Editing a nanobody against 5-carboxymethyl-2-hydroxymuconate Delta-isomerase

The target was 5-carboxymethyl-2-hydroxymuconate Delta-isomerase from Pseudomonadota. Its binding site lay mostly on two helical stretches, where hydrophobic side chains sat among amides and acids.

Target sequence: MPHLTLEFSDNILEKENLSVLFQQCHELLAQTLPTQISGCKSRALEYKNFYIGDGGTMNAFVHADLKVLPGRPEDLLINAGENIMEILKSHFTESRSKLQLQITLEISALEKTYFKFAG

Starting binder, a 120-residue nanobody: DVQLVESGGGLVQPGGSLRLSCAASGDITRFLVMGWYRQAPGKQRELVATINRAGTTNYADSVKGRFTISRDNAKNTVYLQMNSLRPEDTAVYYCNAFLVAPLPPAKHYWGQGTLVTVSS

Modelled complex:
Amino acid sequence: MPHLTLEFSDNILEKENLSVLFQQCHELLAQTLPTQISGCKSRALEYKNFYIGDGGTMNAFVHADLKVLPGRPEDLLINAGENIMEILKSHFTESRSKLQLQITLEISALEKTYFKFAG
Amino acid sequence: DVQLVESGGGLVQPGGSLRLSCAASGDITRFLVMGWYRQAPGKQRELVATINRAGTTNYADSVKGRFTISRDNAKNTVYLQMNSLRPEDTAVYYCNAFLVAPLPPAKHYWGQGTLVTVSS
């Protein structure tokens, strides 16, 4: 049950096609992890109020947080992280060229106490 | 558009080896992930092995330790070395490539498949 959260400063340029970014992430997560696309859920948070490093106006961030079911082998998580990082780098090409963009990704396990309903 | 052509399939005895090749008509470094899938009669297509742009590999549990995926960027070719073959490895093997694009849709390219039969 992967949950992907994307957070970014509002000076990021590529905001209109986030569904394309998420679709690509879901396809590769289903390919890399024992999961189905139907179990992948993604959302984005845009921050109007932000301060990065020294406060330079060209500073920008994109942070991805991926939560997966516990017990996944570390080599699968590394593979997933490499694939998602490449998707992020590709999607934010214009922001990478025009801003001082830092892209980060963290992968962690969902809690053991986890509830789901599908109906 | 890129075409993927598999070769190297055939009939082999249990315990034998085969090397599958997937030749691309274009530059394979543009793909984020390439890999091999297989489909046995009456079964769904299943993932066998992948290799990403960084060279990181992933394998289905059923083939770990027996199969090795590799790539040769100069030849635009991905390989699957299959050792210690078993009858349950009998399937049509398909090459797959995943292209990441900034505009939709993300695109999978598929080869036509090559048959591997493992039988006495």

Every structure and outcome here reflects a computed view of the interface, with nothing measured at the bench. Numbering is sequential along each chain and follows no antibody scheme.

In the starting design, which served as the first baseline, the binder's L32, V33, F98 and V100 together covered target L28 and I87, while CDR2 faced target N79, E82, N83 and E86. Each round edited the baseline, the best binder so far, and was compared with it.

Round 1 tested N52→M in CDR2, and the predicted verdict was detrimental. The asparagine had hydrogen-bonded to target N79, E82 and N83. With methionine the binder could not be placed reliably, probably because a thioether cannot stand in for an amide that both donates and accepts hydrogen bonds.

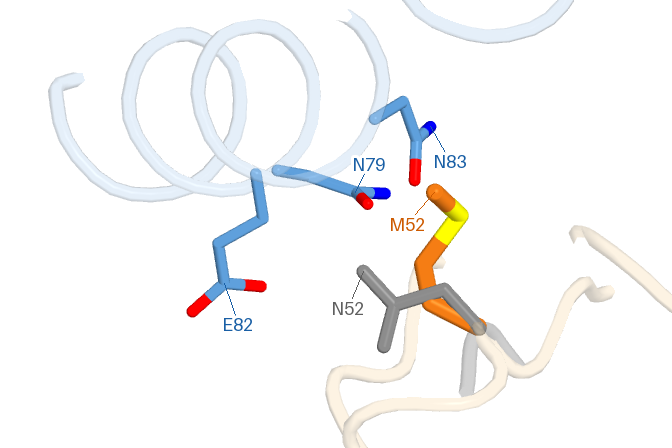
N52→M overlaid on the baseline pose, with the old side chain in gray, the new one in orange and target N79, E82 and N83 in blue. Throughout, dashed lines are the polar contacts of just the one model drawn; a bond that most other predictions lack is treated as absent in the text.

With T57→I in round 2, the binder's hold was predicted to loosen. This CDR2 threonine had only grazed target N79, and the variant's position was uncertain. So faint a contact did not explain the loss.

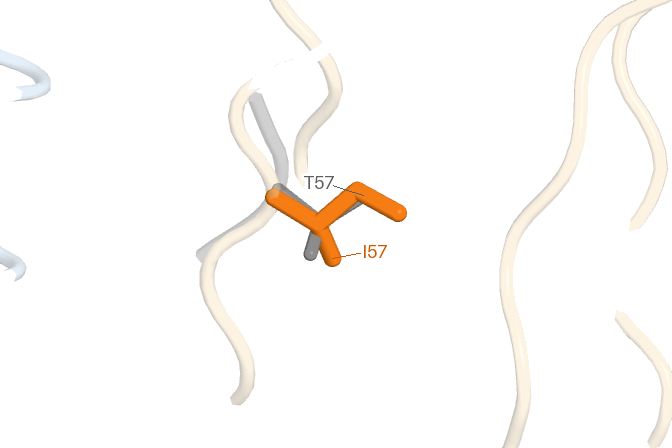
T57→I, with no target residue near enough to be drawn.

When N52→K was applied in round 3, binding was expected to weaken greatly. No dependable pose replaced the one in which asparagine bonded to target N79, E82 and N83. Lysine might seem a natural partner for the glutamate, but it was probably too long, and its side chain cannot accept hydrogen bonds.

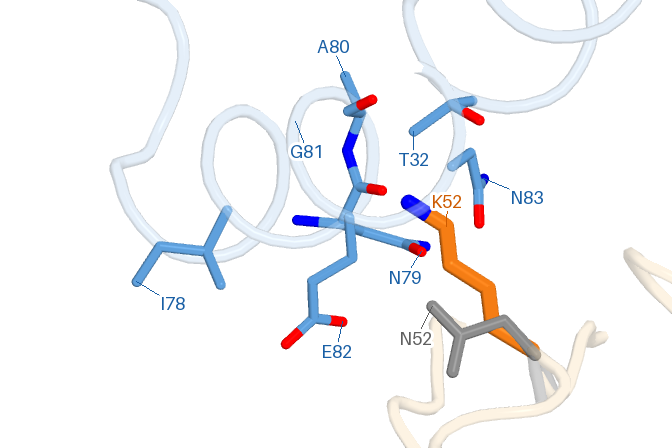
N52→K overlaid on the baseline pose, among target residues including N79, E82 and N83.

Round 4 logged T50→K as likely to bind far more loosely than the baseline. The small CDR2 threonine had lightly brushed target Q31 and N79, and the variant had no clear placement. A long, charged side chain may have found neither room nor a countercharge there.

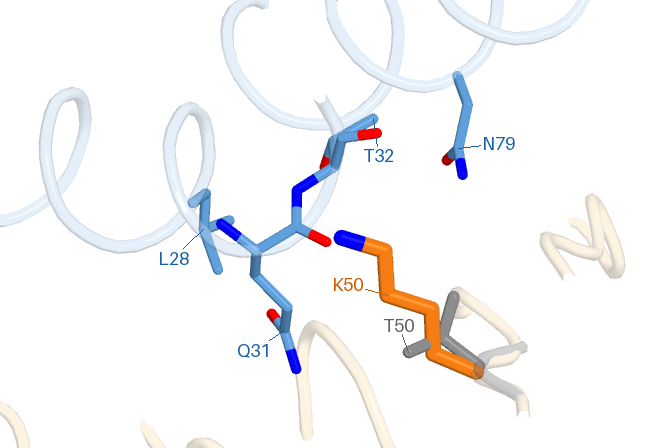
T50→K overlaid on the baseline pose, near target L28, Q31, T32 and N79.

In round 5, the F98→K variant was modelled as binding much less tightly. The CDR3 ring had rested against target E27 and L28, and without it the pose was unresolved. Although lysine could in principle pair with that glutamate, putting a charge in place of the leucine's hydrophobic cover apparently cost more.

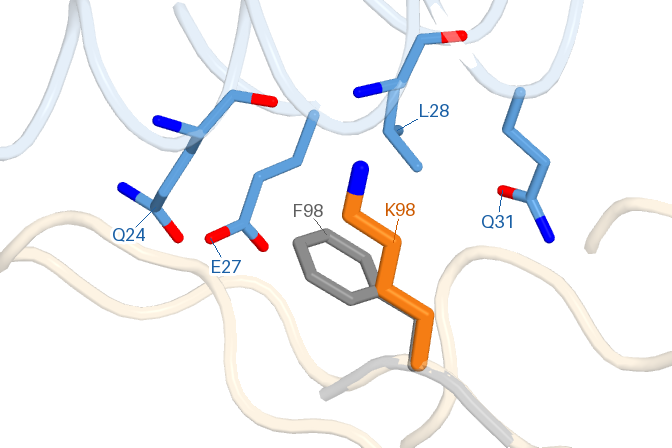
F98→K overlaid on the baseline pose, beside target Q24, E27, L28 and Q31.

Round 6 assessed H108→Q in CDR3, and the computed effect was unfavorable. Histidine had made only marginal contact with target E27, and the glutamine variant gave no trustworthy complex. The contacts left the cause open.

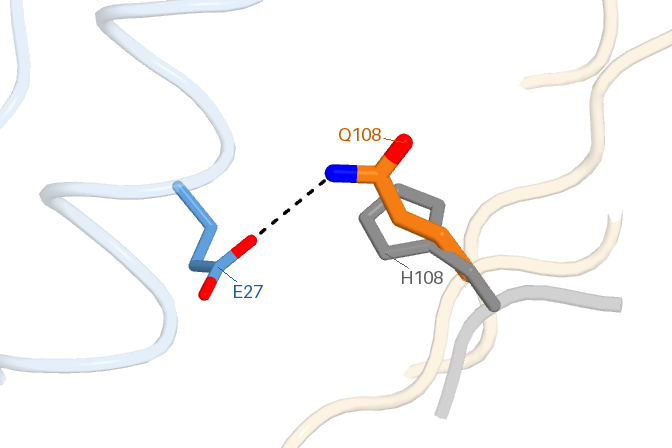
H108→Q next to target E27.

With F98→M present in round 7, the predicted grip slackened. The ring's packing against target E27 and L28 gave way to an uncertain pose. Methionine kept the position hydrophobic, which suggested that the breadth or rigidity of phenylalanine mattered too.

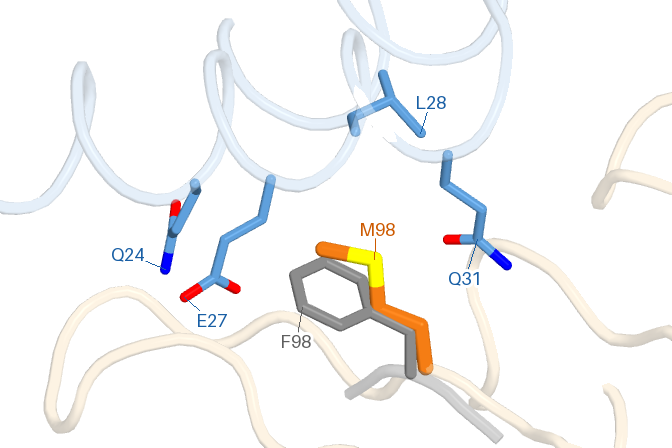
F98→M with target Q24, E27, L28 and Q31.

Applying V33→L in round 8 was expected to weaken binding. The CDR1 valine had leaned on target L28, whereas the leucine variant could not be positioned with confidence. Both residues are hydrophobic, so extra length or different branching may have spoiled the fit.

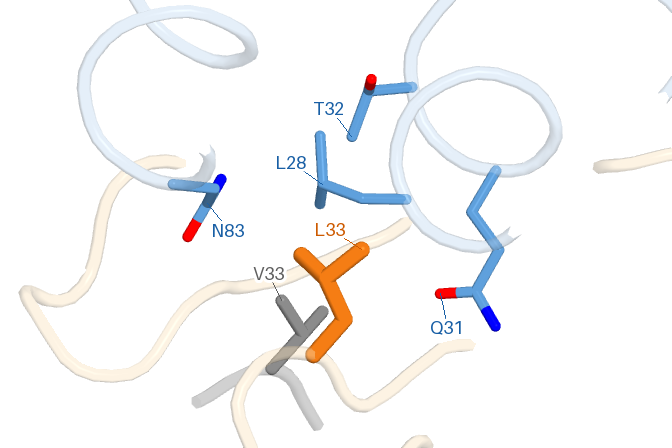
V33→L facing target L28, Q31, T32 and N83.

Round 9 entered A54→L as likely tighter than the baseline. Alanine in CDR2 had scarcely reached target E82, while leucine packed against it. A glutamate has a nonpolar stem behind its charged tip, and covering that stem plausibly supplied the gain, even though binder L32 lost its contact with target L28. The edit was carried into the baseline.

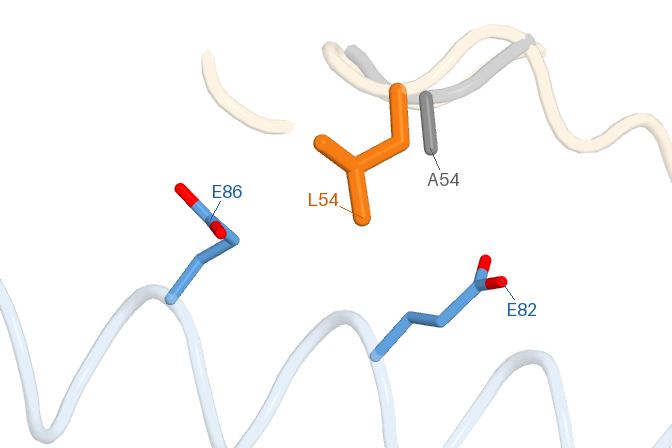
A54→L beside target E82 and E86.

The N52→V variant of round 10 was predicted to bind far less tightly than this new baseline. Valine had no polar side-chain atoms to maintain the hydrogen bonds to target N79, E82 and N83, and no reliable pose emerged. Leaving those groups without a partner was the likely penalty.

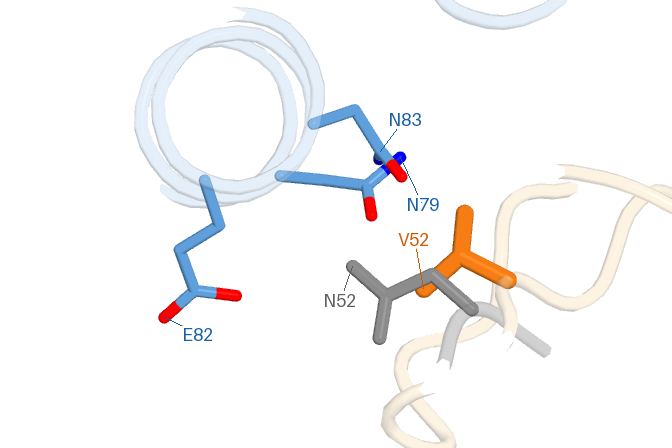
N52→V with target N79, E82 and N83.

Round 11 tested V100→I in CDR3, and the predicted verdict was beneficial. Valine had packed against target I87; isoleucine kept that contact and also reached target Q24. One more carbon, with the same beta branching, seemed to let the side chain span both helical stretches. The baseline now carried A54→L/V100→I.

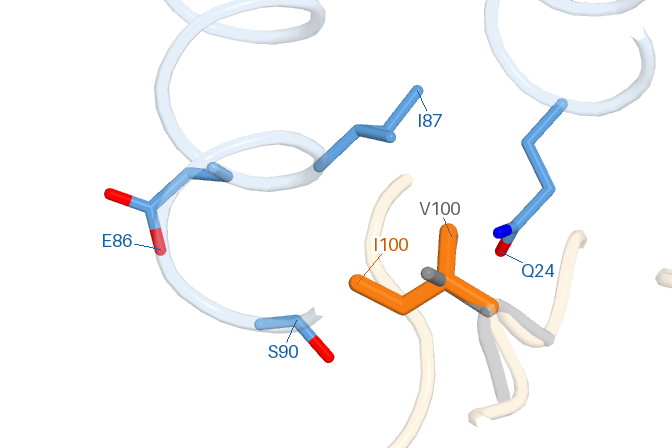
V100→I among target Q24, E86, I87 and S90.

With R53→S in round 12, the modelled hold loosened sharply. The CDR2 arginine had formed a salt bridge with target E86, and the serine variant lacked a well-defined pose. Serine is short and neutral, so the missing charge pair was the simplest explanation.

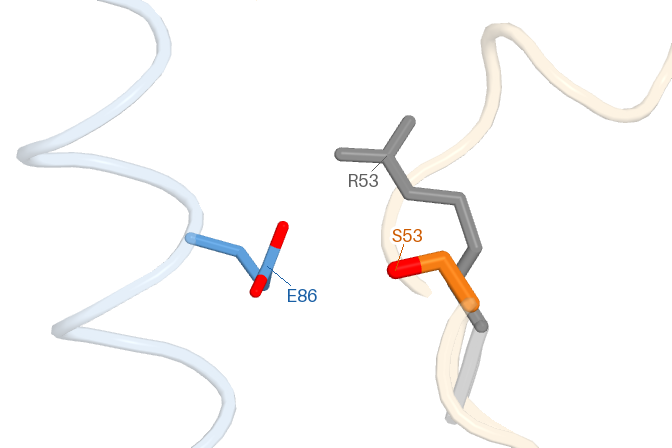
R53→S opposite target E86.

When L32→A was introduced in round 13, binding was computed to weaken. The CDR1 leucine had lain against target N83, E86 and I87, whereas alanine merely skimmed target L28 and N83. Binder I100 picked up packing on target E86, apparently too little to make up for the lost bulk.

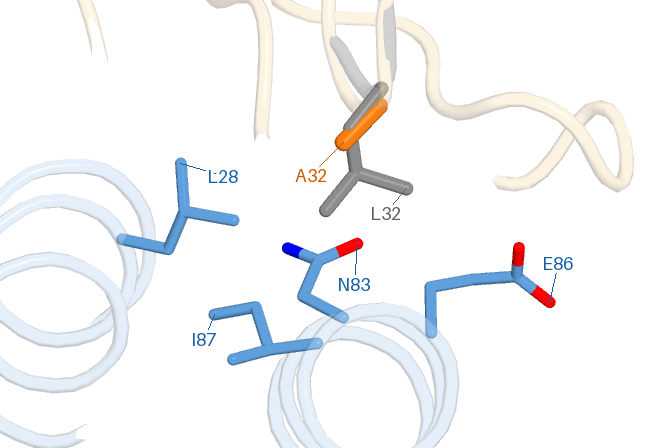
L32→A with target L28, N83, E86 and I87.

Round 14 logged F98→L as likely much looser than the baseline. Phenylalanine had still covered target E27 and L28, and the variant's placement was doubtful. As with methionine, an aliphatic side chain appeared unable to replace a flat ring.

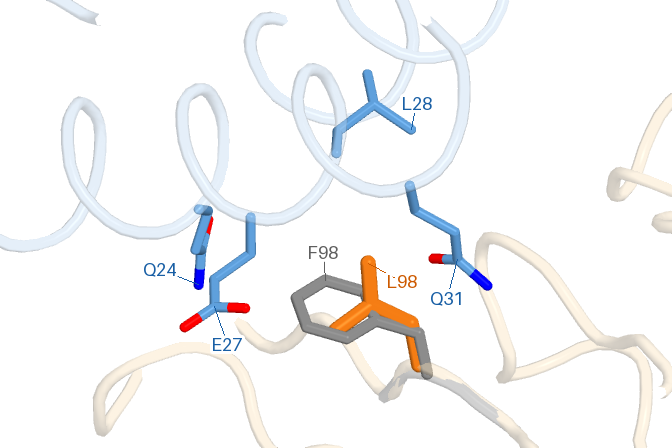
F98→L near target Q24, E27, L28 and Q31.

In round 15, the F98→V variant had far lower predicted affinity than the baseline. It too yielded no dependable complex, and valine was probably too short to cover target E27 and L28. Every replacement tried here had removed the ring and fared worse, though other aromatic residues went untested.

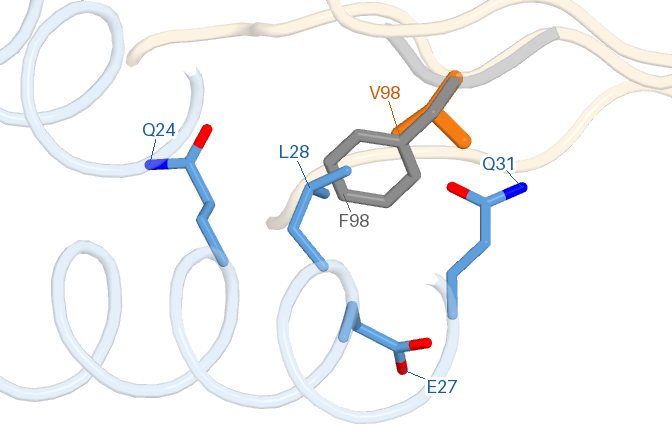
F98→V overlaid on the baseline pose, with target Q24, E27, L28 and Q31.

Round 16 assessed P104→E in CDR3, and the computed effect was favorable. Proline had sat against target V20, while glutamate made a backbone hydrogen bond to target Q24 instead. Binder L103 gained packing on N17 in a target loop, and binder A106 on target E27, although binder V33 lost its packing on target L28. Because the new bond involved backbone, the benefit may have come from releasing proline's constraint on CDR3 more than from adding a charge. The edit joined the baseline.

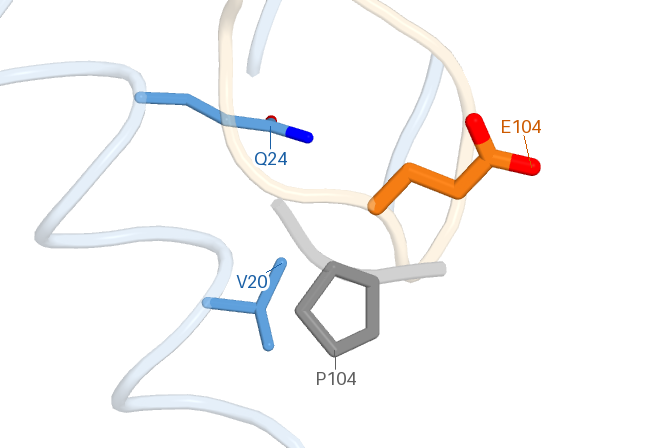
P104→E beside target V20 and Q24.

With N52→D in round 17, the binder's hold was predicted to loosen greatly. Aspartate kept the hydrogen bonds to target N79 and N83, but lost the one to target E82 and set a negative charge close to that acid. Binder T56 also lost its hydrogen bond to target E82, while binder H108 gained one to target E27. Since aspartate is nearly the same shape as asparagine, repulsion and the missing donor were the likely causes.

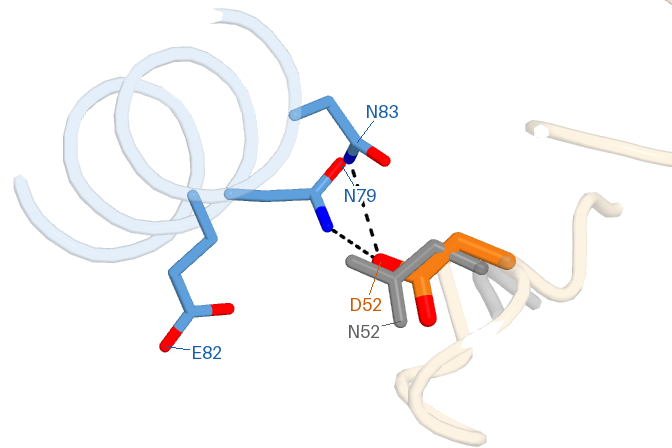
N52→D with target N79, E82 and N83.

The best design overall was the baseline from round 16, A54→L/V100→I/P104→E. It was predicted to bind far better than the start, and its interface was modelled with confidence.

Final sequence: DVQLVESGGGLVQPGGSLRLSCAASGDITRFLVMGWYRQAPGKQRELVATINRLGTTNYADSVKGRFTISRDNAKNTVYLQMNSLRPEDTAVYYCNAFLIAPLEPAKHYWGQGTLVTVSS

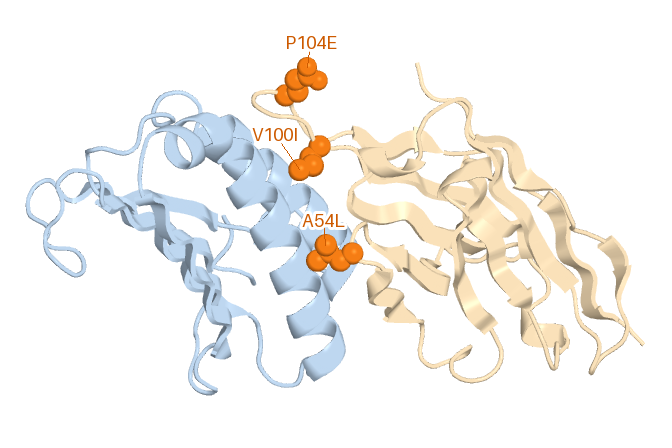
The whole final complex, with the target in pale blue, the binder in pale orange and the side chains of A54→L/V100→I/P104→E as orange spheres.

Against this target, the predictions favored a CDR2 matched to the acids and amides of one helix. That meant a neutral amide at binder position 52 for target N79, E82 and N83, an arginine at 53 for target E86, and a leucine at 54 with a hydrogen-bonding threonine at 56 around target E82. For packing, they favored a phenylalanine ring at binder position 98 over target E27 and L28, and substantial aliphatic side chains, binder L32 and I100, against target I87.

They also favored glutamate over proline at binder position 104, in a CDR3 where A101 and E104 made backbone hydrogen bonds to target Q24 and A106 made one to target Q23. In the final model the binder's framework contributed as well, with Y37 and N96 bonding to target Q31 and K64 pairing with target D75, though no round tested those positions.

The changes to avoid, by these predictions, were a charge of either sign or a hydrophobic residue at binder position 52, loss of the ring at 98, and small side chains at 32 or 53. T50→K, V33→L, T57→I and H108→Q were also disfavored, so a light contact did not mean a position was free to change. Added hydrophobic bulk was favored at 54 and 100, where it extended an existing contact and left the polar network in place.